User: What is the target?

Model: It is a bacterial VOC domain-containing protein, possibly one domain of a longer chain, and the binder is a nanobody. Every structure and effect on binding discussed here is computed rather than measured.

User: Here are the sequences, with the nanobody numbered sequentially rather than by an antibody scheme.

Target: MKLWNYAVKVADLEDASAFYVRTLNAEPRIKGTVLGCDYRLLRLGDTRIFLFTRAPYEDLLGEDLPLGFLHVVFEVEDFDARVAALKREGATFFMEPQEIEAEFGRRRIAFFVAPGGVRTEIMEIIEDSGLA

Starting binder: QVQLQESGGGLVQAGGSLRLSCAASRSIDNIHLINWYRQPPGMQRELVATIFRDGRTNYADSVKGRFTISRDRARNTVYLQMNSLKPEDTGVYYCNAIEANRAAMRFLFYWGQGTQVTVSS

Predicted starting complex, target first:
Amino acid sequence: MKLWNYAVKVADLEDASAFYVRTLNAEPRIKGTVLGCDYRLLRLGDTRIFLFTRAPYEDLLGEDLPLGFLHVVFEVEDFDARVAALKREGATFFMEPQEIEAEFGRRRIAFFVAPGGVRTEIMEIIEDSGLA
Amino acid sequence: QVQLQESGGGLVQAGGSLRLSCAASRSIDNIHLINWYRQPPGMQRELVATIFRDGRTNYADSVKGRFTISRDRARNTVYLQMNSLKPEDTGVYYCNAIEANRAAMRFLFYWGQGTQVTVSS
Repeated sequence: MKLWNYAVKVADLEDASAFYVRTLNAEPRIKGTVLGCDYRLLRLGDTRIFLFTRAPYEDLLGEDLPLGFLHVVFEVEDFDARVAALKREGATFFMEPQEIEAEFGRRRIAFFVAPGGVRTEIMEIIEDSGLA
Repeated sequence: QVQLQESGGGLVQAGGSLRLSCAASRSIDNIHLINWYRQPPGMQRELVATIFRDGRTNYADSVKGRFTISRDRARNTVYLQMNSLKPEDTGVYYCNAIEANRAAMRFLFYWGQGTQVTVSS
């Protein structure tokens, strides 16, 4: 299991990207769109940051989330077993497992709420573009 | 749950215009977004234009300034106005809708059958 990235809602993708590049030596990797939402992916040391102006799951939640922290993402080795274990522990999923495709490749993803109200994504890479 | 039907394709000379239509089987007011894709001969399908539920639009660089996506909520139809057409715009154009399905807690994807656009020199 690997912390793959975290995600942040920002007002302006280019301004926020420039800030991370300038101040934290982030490396821009992808400008893209996923589930109709524009994103910027930057490498940040051993992890990555996704910048969004609107998170895809806002429509599933029926919410307009505030700027700031959105969610953390873990790459998992046995996606189906992990989902089953989380459901046995009573985790509340707000996006059920589904495949997505974007510039980073194809993934299977799911979202649940961890203790403290922390939005958490688990994902497995089906097909890696190598761009991330 | 949503059926999409494209129309308006055809043969046109370079520099000409076409207007494609994507008619939805029900209201598009709550559809998260609607895309136009195209598939050039022997190539992979590529995104051309997007219109979001809030009316915001995005375009591929290759079509900016020439193509315009719009919608008519009363007719449950999305349009792609294609001006200054070039032979490289030739392909099958597909309409795609993405619905945020809260009951299933996932996104649902719908595709039309496509409409052929051929731009001759």

Where is the site?

Model: It spans the target's loop at L35 and G36, a helical stretch including P56, D59 and L60, and a loop running into a strand from F93 to E101. The binder's CDR3 makes most of the starting contacts.

User: Say we engineer F107Q into the binder. Gain, loss or no real change?

Model: A large predicted loss. The binder's F107, in CDR3, nestles against the target's L35, P56, L60 and M95, while its backbone hydrogen-bonds to Q98. With glutamine, no reliable pose emerges, probably because a polar amide suits that greasy pocket poorly.

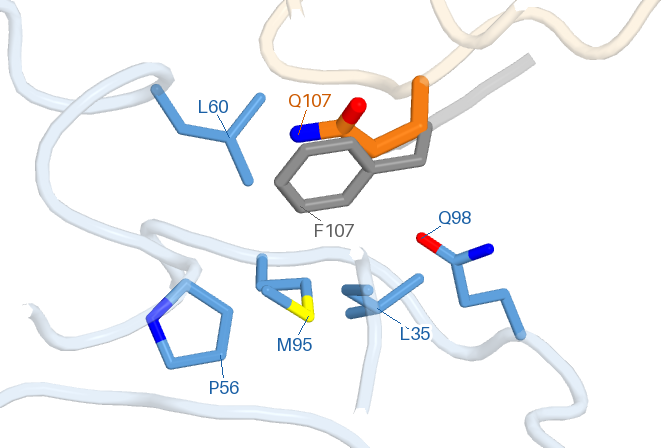
F107Q laid onto the earlier pose near target L35, P56, L60, M95 and Q98, with the old side chain gray, the new orange and target residues blue. Here and below, any dashes link polar atoms that lie close in one sampled model; a bond that most other predictions lack is treated as absent in the text.

User: Hypothetically, would A100Q make binding worse or better?

Model: Much worse, in the prediction. The binder's A100, also in CDR3, rests against the target's D59, and the variant has no dependable placement. A longer, polar side chain may fit badly there.

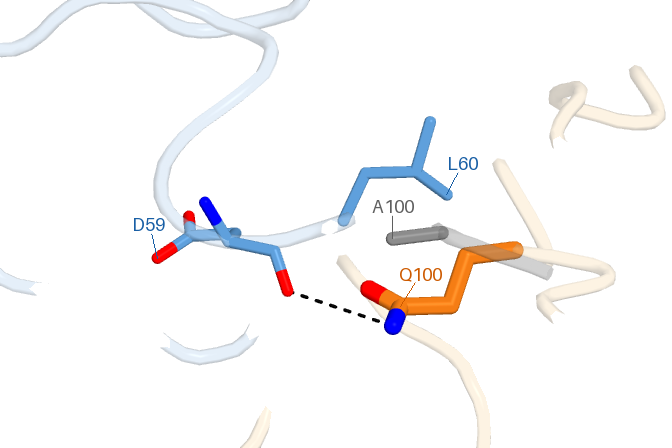
A100Q beside target D59 and L60.

User: Sort F107W into a bin: stronger, weaker or no change.

Model: Weaker, as modelled. Tryptophan keeps the target's L35, L60, M95 and the Q98 hydrogen bond, but trades P56 for packing on D59 and Q98. The binder's L33 and A100 lose their packing, though its Q44 gains a hydrogen bond to target E127. The larger ring seems to unsettle the fit.

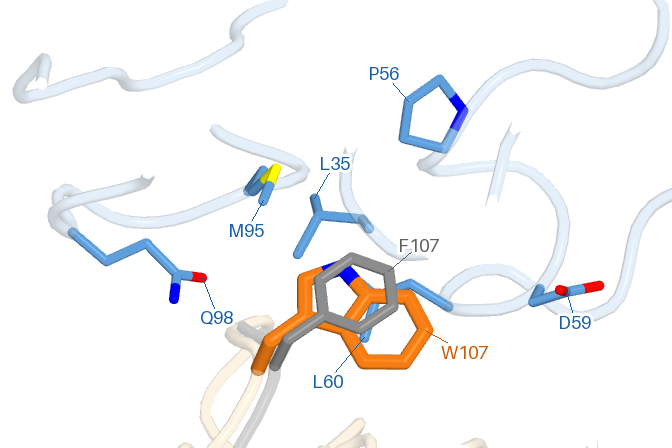
F107W among target L35, P56, D59, L60, M95 and Q98.

User: Say we put in R106S. Gain, loss or neither?

Model: A predicted loss. The binder's R106, in CDR3, only grazes the target's L60, E96, P97 and Q98, and serine just brushes L60 and Q98. Losing a positive charge near E96 might matter, but such faint contacts do not settle the cause.

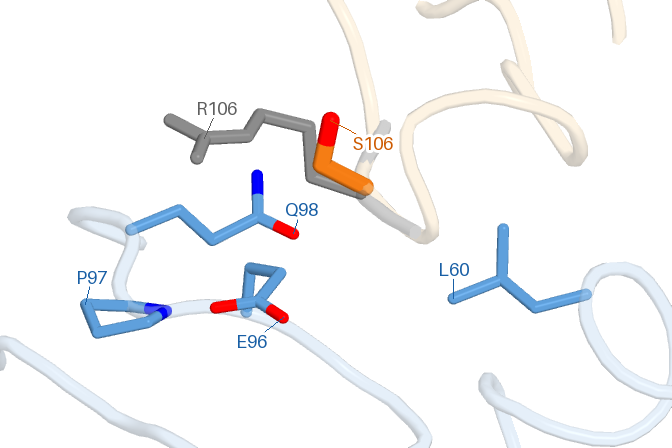
R106S near target L60, E96, P97 and Q98.

User: Would A104K make it worse or better?

Model: Neither, by the prediction. Alanine and lysine at this CDR3 position both only skim the target's E96, so no salt bridge forms. Elsewhere, the binder's F107 adds packing on target Q98 and its R56 nears the like-charged target R54, with no net effect.

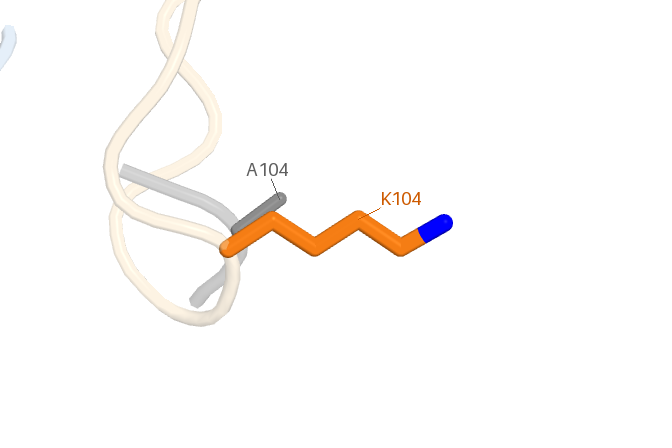
A104K, with no target residue close enough to be drawn.

User: Which bin for H32S: stronger, weaker or no change?

Model: No real change is expected. The binder's H32, in CDR1, hydrogen-bonds to the target's L35 backbone and to D59, which it also leans on. Serine keeps only a faint touch on D59, while the binder's F107 gains contact with target Q98. Those hydrogen bonds appear dispensable.

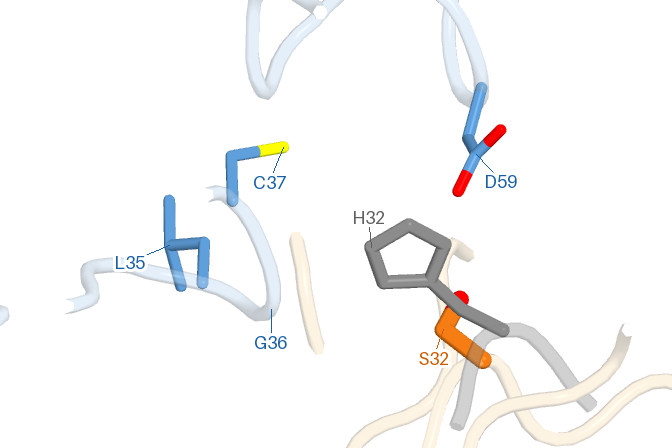
H32S near target L35, G36, C37 and D59.

User: Say we engineer F107L. Gain, loss or no real change?

Model: A large computed loss. The phenylalanine's contacts with target L35, P56, L60 and M95 give way to no trustworthy pose. Leucine is hydrophobic too, so the pocket probably needs the size and flat shape of the ring.

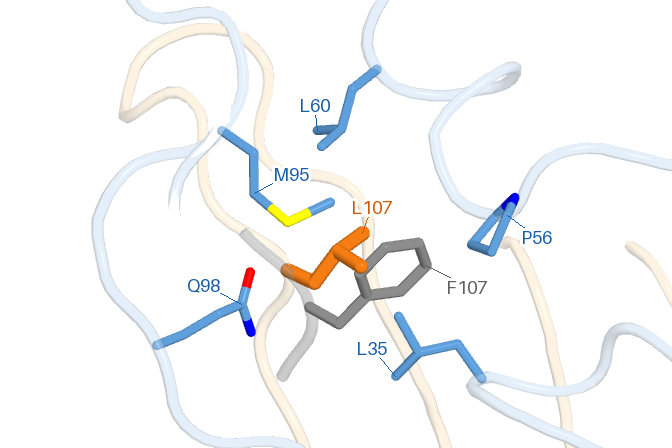
F107L among target L35, P56, L60, M95 and Q98.

User: Hypothetically, is R102N worse or better?

Model: Predicted worse. The binder's R102, in CDR3, lies against the target's L60, which the shorter asparagine hardly reaches. The binder's H32 also loses its bond to target L35, and its A100 leaves D59, although its F107 picks up Q98. Arginine's reach may help seat the loop.

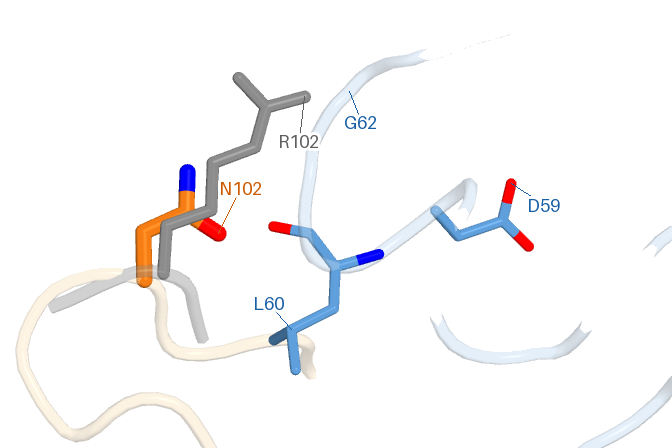
R102N near target D59, L60 and G62.

User: Sort F109Q: stronger, weaker or no change?

Model: Stronger, as modelled, so this becomes the current lead. The binder's F109, in CDR3, sits against the target's L35, whereas glutamine hydrogen-bonds to the backbone of target E99. The binder's I98 now covers L35, and its R102 reaches target L61. The binder's H32 loses its bond to D59, and its L33 and A100 lose packing. An amide plausibly suits the exposed strand backbone, especially with L35 still covered.

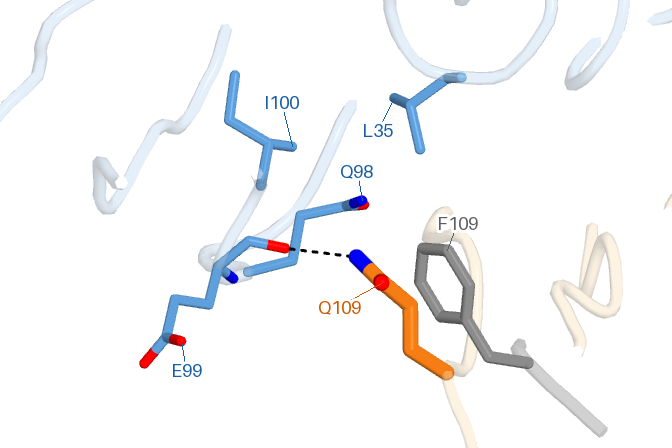
F109Q near target L35, Q98, E99 and I100.

User: Say we add M105F to the current lead. Gain, loss or neither?

Model: A predicted loss. At this CDR3 position, both residues touch the target's F94 and pair backbone to backbone with E96. The differences lie nearby: the binder's R102 moves from target L61 to D59 and L60, and its F107 adds contact with Q98. The bulky ring may nudge the loop, though the contacts give no clear cause.

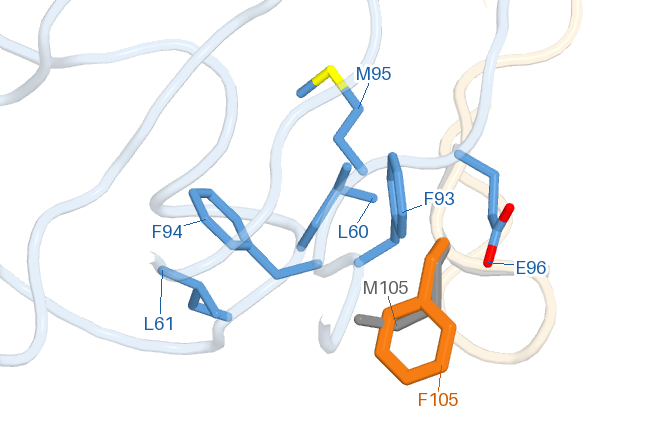
M105F near target L60, L61 and F93 through E96.

User: And would M105L be worse or better?

Model: Better, in the prediction, making F109Q/M105L the current lead. Leucine keeps methionine's contact with the target's F94 and the backbone bond to E96, and adds packing against E96. A compact, branched side chain seems to fit here more snugly than methionine or a ring.

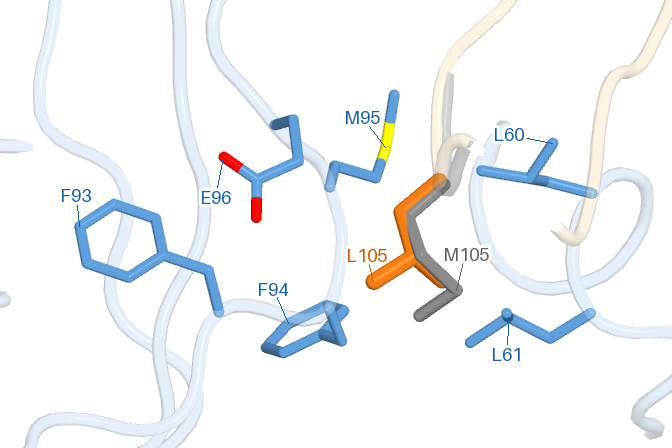
M105L near target L60, L61 and F93 through E96.

User: Which bin does N58S fall into?

Model: No change is predicted, so the swap is not kept. The binder's N58, in CDR2, merely brushes the target's D38, and serine makes no consistent contact. There is apparently little to lose here.

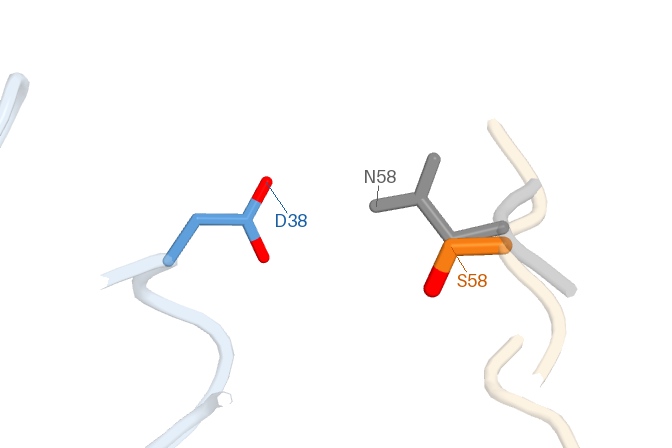
N58S near target D38.

User: Say we engineer R102W. Gain, loss or no real change?

Model: A large modelled loss. In the current lead, the binder's R102 lies against the target's L61 and hydrogen-bonds to its backbone. With tryptophan, the complex has no convincing arrangement. Since asparagine also fares worse, this spot likely favors a long, flexible hydrogen-bond donor.

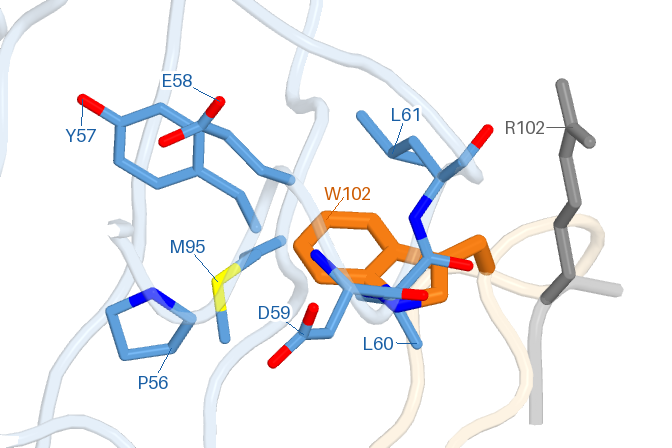
R102W laid onto the earlier pose near target P56 through L61 and M95.

User: Hypothetically, would A100I be worse or better?

Model: Predicted better, so the current lead is now F109Q/M105L/A100I. The binder's A100 by now scarcely meets the target's L60, while isoleucine presses against both D59 and L60. The binder's D61 gains a salt bridge to target K31, its R102 moves from L61 to the L60 backbone, and its R106 loses packing on Q98. Given glutamine's result in the starting binder, the helix seems to favor nonpolar bulk rather than size alone.

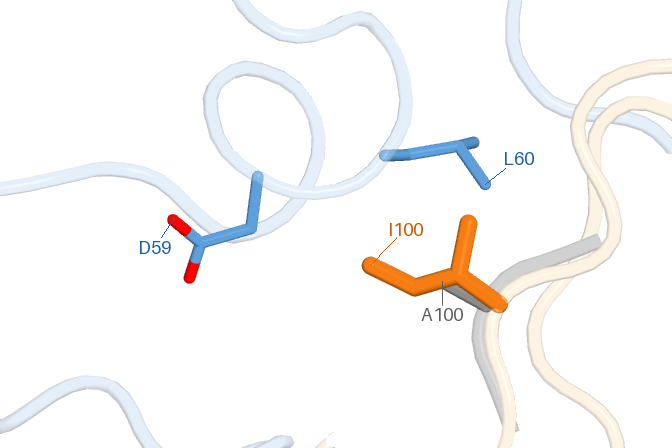
A100I beside target D59 and L60.

User: Sort F107L on this background: stronger, weaker or no change?

Model: Far weaker, as computed. The binder's F107 still occupies the pocket of target L35, P56, L60 and M95, and leucine again yields no credible pose. The swaps carried forward do not seem to relieve the need for that ring.

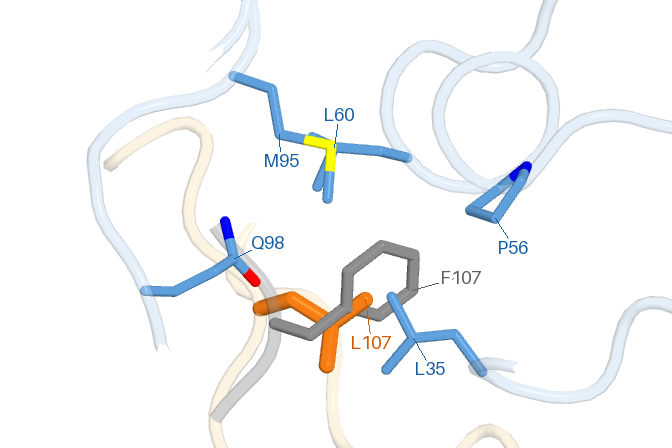
F107L laid onto the earlier pose among target L35, P56, L60, M95 and Q98.

User: Say we introduce L33R. Gain, loss or neither?

Model: A large predicted loss. The binder's L33, in CDR1, lightly touches the target's L35 and G36. Arginine gains a hydrogen bond to the G36 backbone and a salt bridge with D59, but comes close to the target's positive R54. Despite other new contacts, the binder's F52 leaves G36 and its D61 loses K31. Repulsion and a shifted fit may outweigh the added bonds.

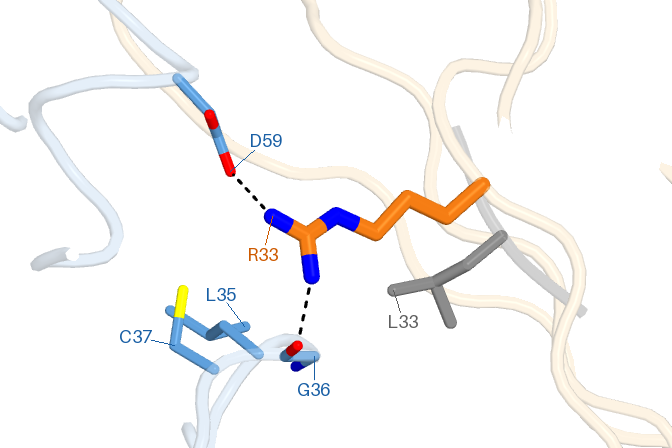
L33R near target L35, G36, C37 and D59.

User: Which design comes out best overall?

Model: A100I/M105L/F109Q, which is predicted to bind far better than the start, with a confidently modelled interface.

Its sequence: QVQLQESGGGLVQAGGSLRLSCAASRSIDNIHLINWYRQPPGMQRELVATIFRDGRTNYADSVKGRFTISRDRARNTVYLQMNSLKPEDTGVYYCNAIEINRAALRFLQYWGQGTQVTVSS

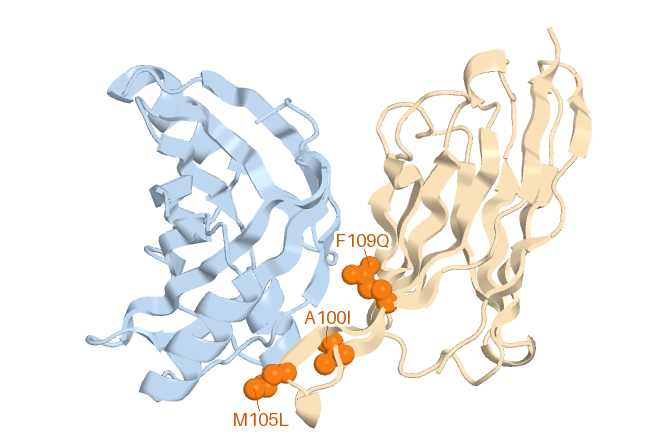
The final complex, with the target pale blue, the binder pale orange and side chains that differ from the start as orange spheres.

User: So what does this target want from a binder?

Model: The predictions favor an interface carried by CDR3, centered on phenylalanine at 107 in the pocket of target L35, P56, L60 and M95. Around it, they favor isoleucine at 100 against target D59 and L60, leucine at 105 against F94 and E96, glutamine at 109 for the E99 backbone, and arginine at both 102 and 106.

The binder's I98 covers target L35 and its F52 covers G36. Its framework R45, L47 and D61 meet target E101, T33 and K31, though no swap tests any of these. Binder positions 32, 58 and 104 tolerate the swaps tried.

The predictions disfavor smaller, larger or polar replacements at 107, glutamine at 100, asparagine or tryptophan at 102, phenylalanine at 105, serine at 106, and arginine at 33, where it approaches the target's own R54.